Shaping a minibinder against RecX

The starting design is a 66-residue minibinder whose two helices, joined by a loop, lie against a helical surface of the regulatory protein RecX from Prevotellaceae.

Target sequence: MADNNQYYQWATSRCAQKEYCRSEIAKKLLAKGATPDEVDDTLGRLEAESYIDEARYARAFVNDKFRFDHWGRIKIRYALRQKGVSDFDTDDALALIDDDDYRQALADFIASRRRTTKGDTPYAVNQKIARAAITRGFEPQMVFDALSVE

Starting design: MTREELEALKAELEKAIEIADAGYIQAMDSDSGGGNPKREALVEAYIDLLIELYSEKHRVERKLRQ

Predicted complex (target, then binder):
């Protein structure tokens, strides 16, 4: 609608600069004084024209967090859920991570932490490393399997 | 402990780990919004439990190799 055109024009300008999900644009529109109906109308236009796309957002988010922030899948999934991204889009995006690359990322994380982690016993060191890896979002069984092989 | 007792304890730890793993994943997936202190506390409790269970299983496995 013409009366929503300022919100739409503002939003398209933002989407040209970076990838946004629905919830991020919705929050910004609400902060600018848009009503819920104006938010819904603007989001619908943005989606129809592919300025926002939840599946594309999920793929970009997963790639960024895994490759550059070294997050495990559990942390990535939780973060996408907090952004309102569907489980379907999240699962599809996480499936793009190569299994060998994921295992190597965990191994690299463990090796890096082992170089700097101090403790009274080898078991205390491994417990600290395990907590760090799980908190980074790696699956607990995978973490402990990796530590027990060592 | 006898070898038989160690094997039984290992089996019980494996069962507990399976249950704790499922509980941890469910706590992470049951999203009611960011900043829920009860959810955060539950997640931390599962991490603590998993660390303890896996550490105990490792100790049992080490004894079984002696």

From the binder's first helix, Tyr24, Ile25 and Met28 gather around target Ile74, while Asp29 forms a salt bridge with target Arg81. From the second, Ile47, Leu50, Ile51 and Tyr54 cover a patch running from target Gln127 to Phe144, and Glu44 and Asp48 pair with target Arg131.

All structures and binding changes here are computed, and none has been checked by experiment. Each round makes a mutation in the template, the best design so far.

Round 1. What does p.Ile51Val do in the middle of the second helix?

Result: The predicted effect is strongly positive, and this design becomes the template. Isoleucine lies against target Gln127, Arg131 and Phe144. Valine, one carbon smaller, keeps those neighbours and adds target Ala130, which suggests that it lets the helix settle closer. The gain comes even though binder Glu44 loses its salt bridge to target Arg131.

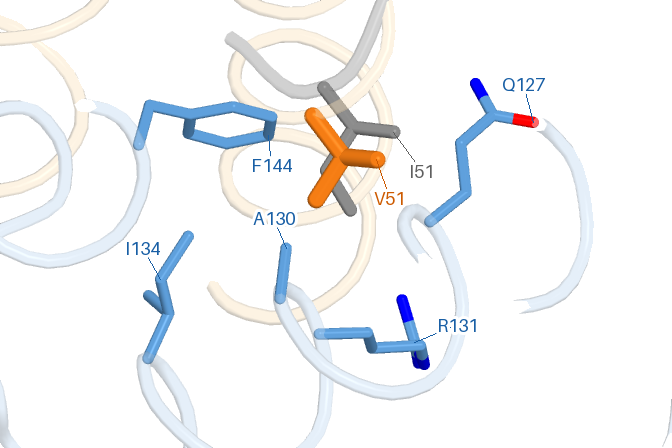
The p.Ile51Val site, with the old side chain in gray, the new one in orange, and target Gln127, Ala130, Arg131, Ile134 and Phe144 in blue. These views use one predicted model apiece and draw its polar contacts as dashes; the text goes by what most predictions agree on, which may be fewer bonds.

Round 2. How does p.Ser55Ile fare, one turn farther along?

Result: The mutant is predicted to bind far worse, so Ser55 stays. Serine sits against target Tyr123 and Gln127, whereas isoleucine trades Tyr123 for Phe144. Binder Arg62 gains a hydrogen bond to target Tyr123, but Val51 loses target Ala130. The bulkier, branched side chain may wedge the helix out of its close fit.

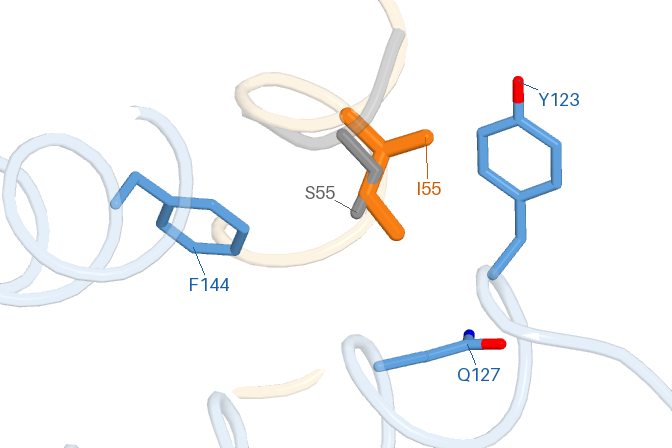
The p.Ser55Ile site with target Tyr123, Gln127 and Phe144.

Round 3. What follows when p.Glu56Val removes a charge from the second helix?

Result: Predicted binding is about the same, and the template stands. Glutamate only grazes target Tyr123, and valine has no lasting contact, so there seems little to lose. Binder Arg59 comes to rest on target Tyr123 without evident benefit.

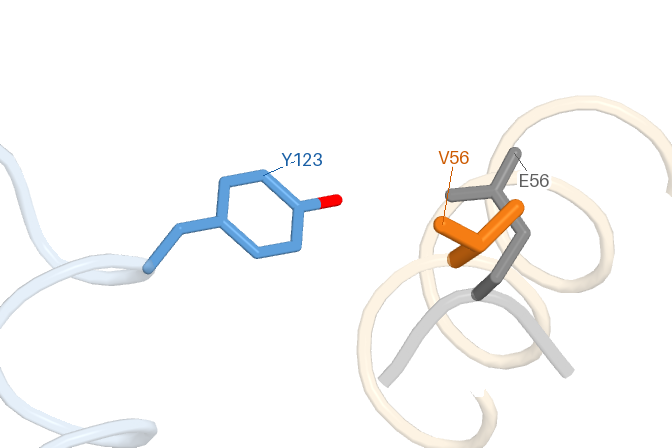
The p.Glu56Val site with target Tyr123.

Round 4. What happens when p.Ser30Glu adds a charge at the end of the first helix?

Result: This is a poorer predicted binder, and it is dropped. Neither serine nor glutamate holds a contact with the target, so the contacts leave the loss unexplained.

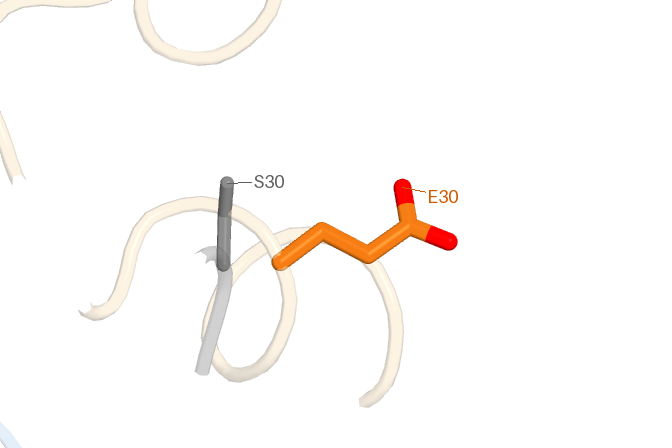
The p.Ser30Glu site, with no target residue near enough to draw.

Round 5. How does p.Asp21Tyr, in the first helix, affect the design?

Result: Predicted binding is stronger, and Tyr21 joins Val51 in the template. Aspartate hardly reaches target Pro140, while tyrosine rests against it. An aromatic ring is a good partner for proline's nonpolar ring, which plausibly contributes. So may the changes on the binder's other helix, where Ile47 now meets target Thr135 and Tyr54 forms a hydrogen bond with target Gln141.

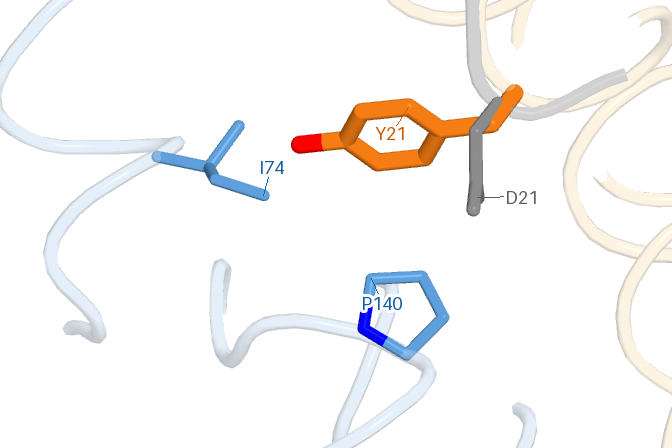
The p.Asp21Tyr site with target Ile74 and Pro140.

Round 6. What does p.Glu56Asp do by shortening a second-helix side chain while keeping its charge?

Result: The predicted effect is negative, and Glu56 remains. The faint contact with target Tyr123 disappears, but valine loses it too at no cost, so that is an unlikely cause. One possibility is that aspartate supports a helix less well than glutamate does.

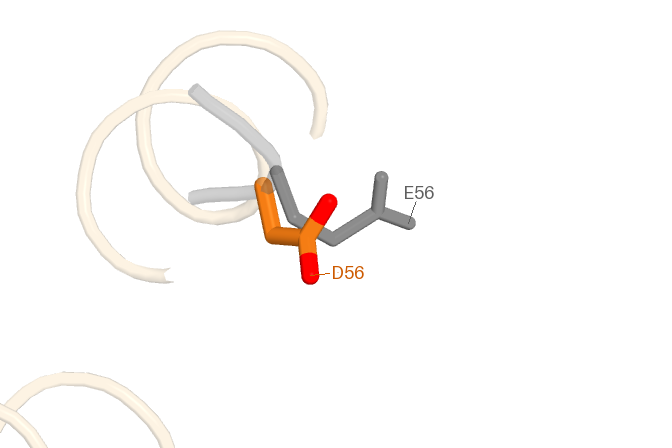
The p.Glu56Asp site, with no target residue within drawing distance.

Round 7. What comes of p.Gly34Gln in the connecting loop?

Result: The predicted effect is neutral, and glycine is retained. Gly34 brushes target Gln82, while glutamine finds no regular partner despite its ability to form hydrogen bonds.

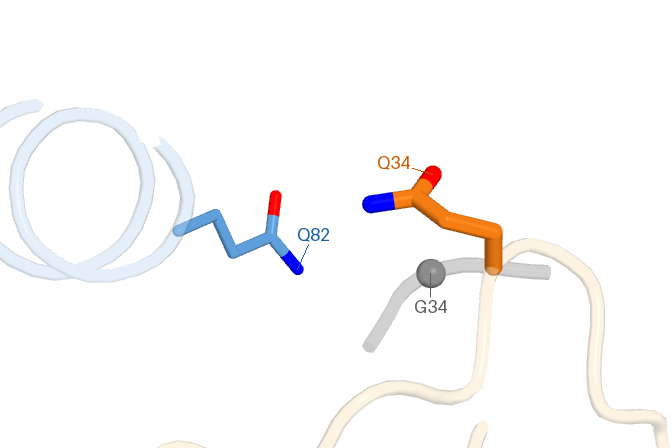
The p.Gly34Gln site with target Gln82.

Round 8. How does the longer acid introduced by p.Asp29Glu fare in the first helix?

Result: The mutant is predicted to bind about equally well, so Asp29 stays. Both acids lie against target Tyr78 and Arg81 and form the salt bridge with Arg81. The flexible arginine can apparently accommodate either length.

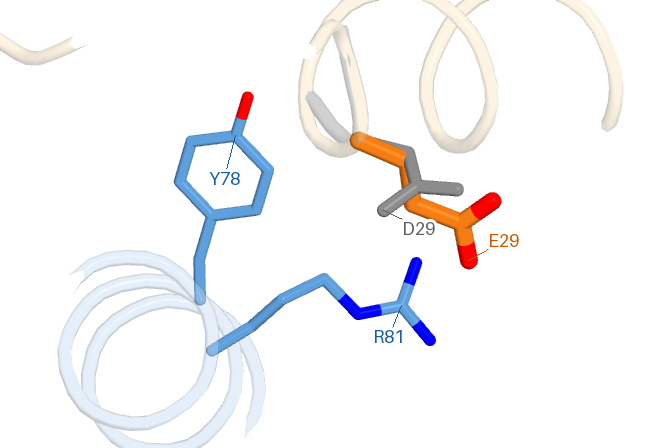
The p.Asp29Glu site with target Tyr78 and Arg81.

Round 9. What happens when p.Tyr24Phe removes a hydroxyl from the first helix?

Result: Predicted binding is essentially unchanged, and the template keeps Tyr24. Either ring leans on target Ile74, suggesting that the nonpolar ring makes this contact and the hydroxyl adds little.

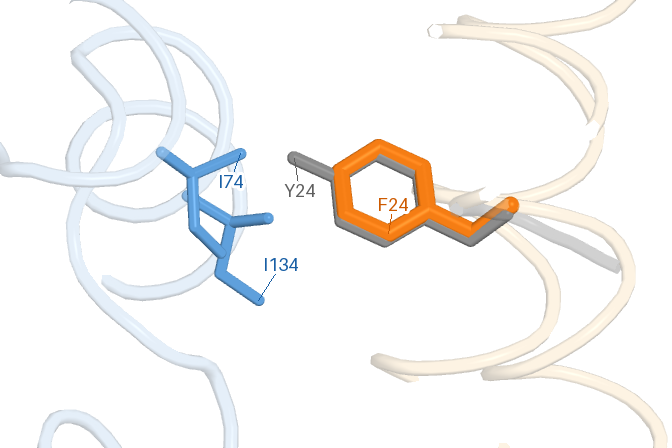
The p.Tyr24Phe site with target Ile74 and Ile134.

Round 10. What is the effect of p.Ile47Arg in the second helix?

Result: Predicted binding is far weaker, and Ile47 is kept. Isoleucine fits against target Arg131, Ile134 and Thr135. Arginine keeps these neighbours and adds a hydrogen bond to Thr135, while binder Tyr24 gains contact with target Ile134. However, the mutation puts a positive charge close to that of target Arg131. Repulsion, together with the cost of holding a charge beside a nonpolar surface, probably outweighs the additions.

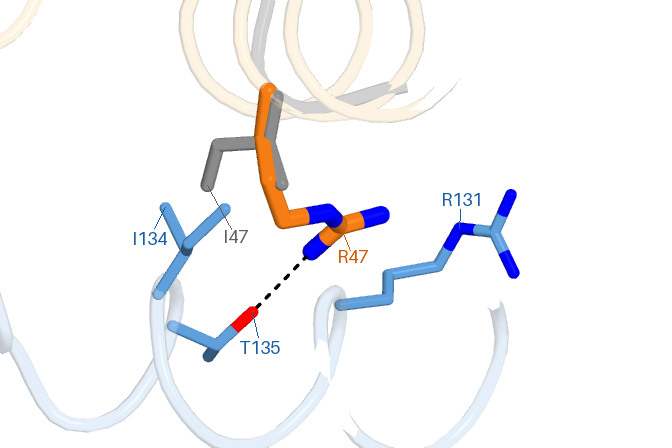
The p.Ile47Arg site with target Arg131, Ile134 and Thr135.

Round 11. How does the design respond to p.Val51Met, which puts a long, flexible side chain in the second helix?

Result: It becomes a much poorer predicted binder, so valine stays. Methionine keeps valine's contacts with target Gln127, Ala130 and Arg131 and reaches Phe144, which valine no longer meets in this template. Binder Glu44 also regains its salt bridge to target Arg131. Against that, binder Ile47 loses target Thr135, and binder Glu52 and Tyr54 lose their hydrogen bonds to target Gln127 and Gln141, respectively. With valine ahead of both isoleucine and methionine, the likely lesson is that space here is tight and extra bulk disturbs the surrounding fit.

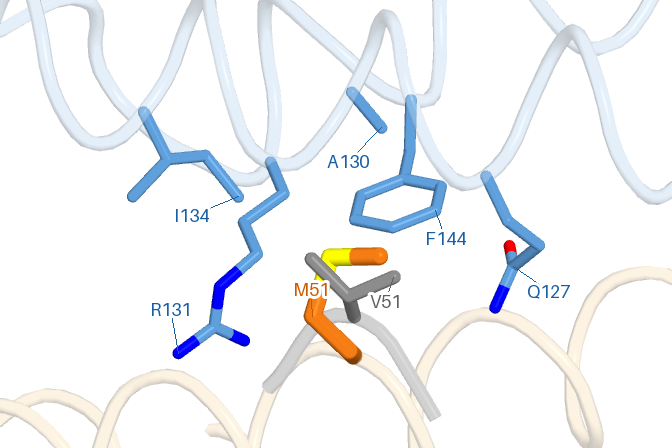
The p.Val51Met site with target Gln127, Ala130, Arg131, Ile134 and Phe144.

Round 12. What does p.His58Met do toward the far end of the second helix?

Result: The mutant is predicted to bind better, and Met58 is carried forward with Tyr21 and Val51. Histidine meets target Ser148, while methionine holds that contact and extends to target Phe144. Its pliable, sulfur-containing side chain suits an aromatic surface and probably covers this one better than the more polar histidine can.

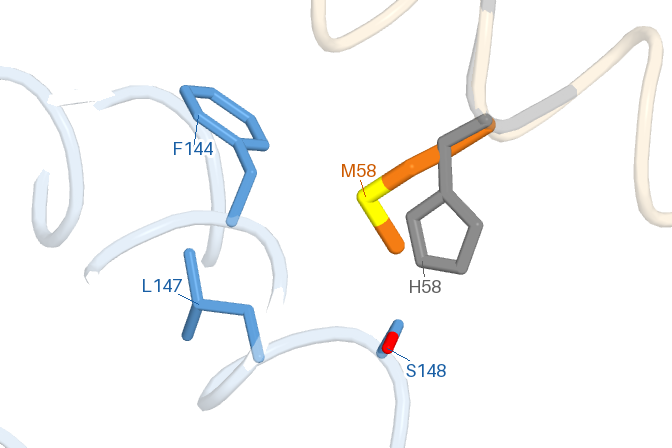
The p.His58Met site with target Phe144, Leu147 and Ser148.

Round 13. What follows from p.Asp31Thr at the start of the loop?

Result: There is no clear change in predicted binding, and Asp31 remains. Aspartate has only a glancing contact with target Gln82, and threonine has none that persists, so the charge appears to do little for the interface.

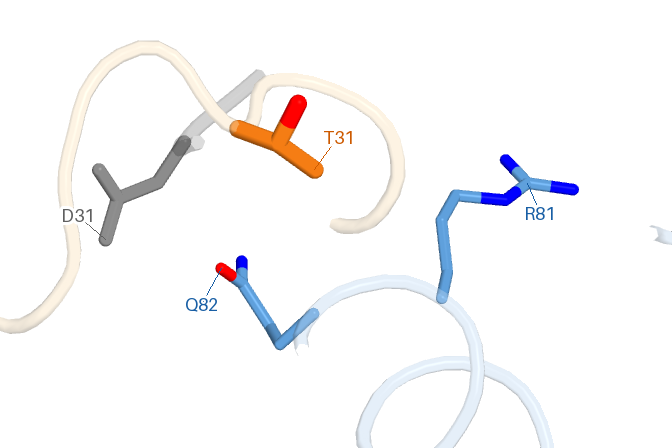
The p.Asp31Thr site with target Arg81 and Gln82.

Round 14. How does the aromatic ring of p.Glu56Tyr fare in the second helix?

Result: The predicted effect is neutral, leaving the template as it is. Like glutamate, tyrosine merely skims target Tyr123. The position seems too peripheral for a larger side chain to establish a useful contact.

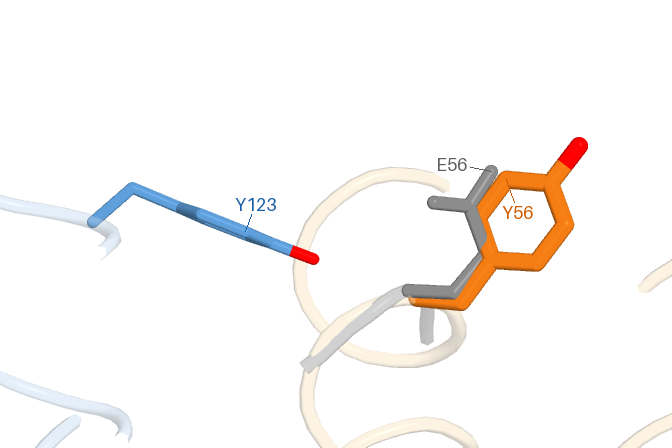
The p.Glu56Tyr site with target Tyr123.

Round 15. What happens when p.Arg59Glu reverses a charge late in the second helix?

Result: The mutant is a comparable predicted binder and is not adopted. Arginine lies along target Tyr123, whereas glutamate scarcely reaches it. As in round 3, this contact appears to be worth little.

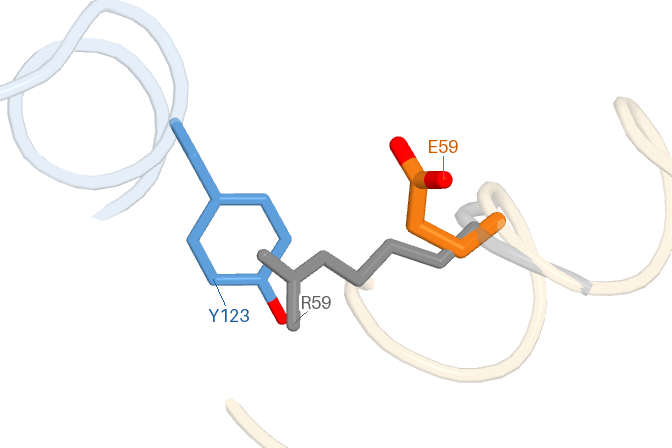
The p.Arg59Glu site with target Tyr123.

Round 16. What does p.Arg39Ile do near the beginning of the second helix?

Result: Predicted binding holds level, and Arg39 stays. Although this arginine forms a hydrogen bond with target Tyr78 in the starting design, in the current template it only brushes target Gln82. Isoleucine makes no sustained contact, so the exchange probably gives up very little.

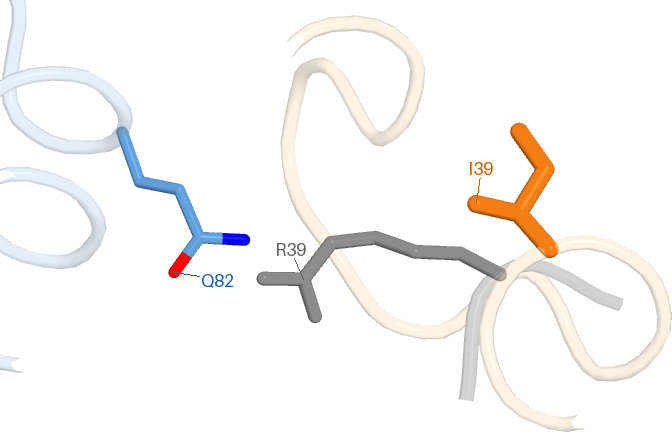
The p.Arg39Ile site with target Gln82.

Round 17. What comes of p.Asp48Leu, which swaps an acid for a nonpolar residue in the second helix?

Result: The two designs are predicted to bind similarly, and Asp48 is retained. Aspartate forms a salt bridge with target Arg131, while leucine nestles against the same residue. Arginine has a nonpolar stem as well as a charged tip, so one kind of contact may compensate for the other.

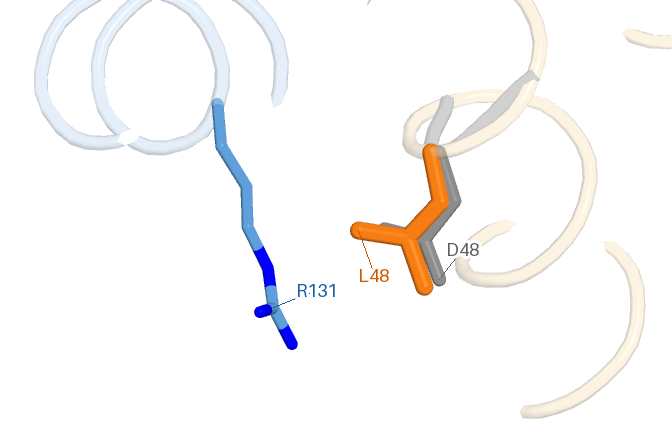
The p.Asp48Leu site with target Arg131.

Round 18. What is the effect of p.Tyr54Leu, which removes a ring from the second helix?

Result: Predicted binding is about the same, and Tyr54 stays. Leucine preserves tyrosine's contacts with target Pro140 and Phe144 but loses Gln141, hydrogen bond included. Binder Glu52 also loses its hydrogen bond to target Gln127. Nonpolar coverage seems to matter most here, and the loss of these same bonds is unlikely to explain round 11 by itself.

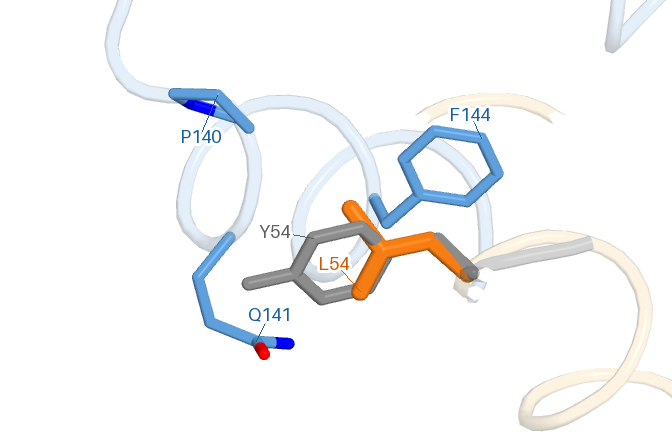
The p.Tyr54Leu site with target Pro140, Gln141 and Phe144.

The best design overall is p.Asp21Tyr/p.Ile51Val/p.His58Met. It is a far better predicted binder than the starting design, and its interface is modelled with confidence.

Final design: MTREELEALKAELEKAIEIAYAGYIQAMDSDSGGGNPKREALVEAYIDLLVELYSEKMRVERKLRQ

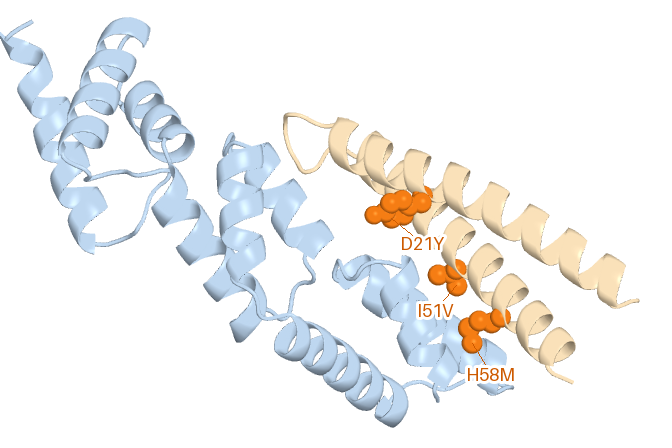
The whole final complex, with RecX in pale blue, the binder in pale orange and the side chains of p.Asp21Tyr/p.Ile51Val/p.His58Met as orange spheres.

Against RecX, the predictions favor a closely seated second helix with side chains sized to their sites. That means nonpolar Ile47 against target Arg131, Ile134 and Thr135, compact Val51 beside target Ala130, and small Ser55 by target Tyr123 and Gln127. Target Phe144 is well served by tyrosine or leucine at binder position 54 and methionine at 58. Position 48 can meet target Arg131 with either aspartate or leucine.

On the first helix, they favor tyrosine at 21 against target Pro140, and accept either tested aromatic ring at 24 against target Ile74 and either acid at 29 opposite target Arg81. Binder Ile25 and Met28 cover target Tyr78 in the final design, though no round tests them.

The predictions argue most strongly against arginine at binder position 47 and extra bulk at 51 or 55, even when new contacts appear. They also disfavor glutamate at 30 and aspartate at 56, for reasons the contacts do not reveal, and show no gain from the other mutations tried at the peripheral positions 31, 34, 39, 56 and 59.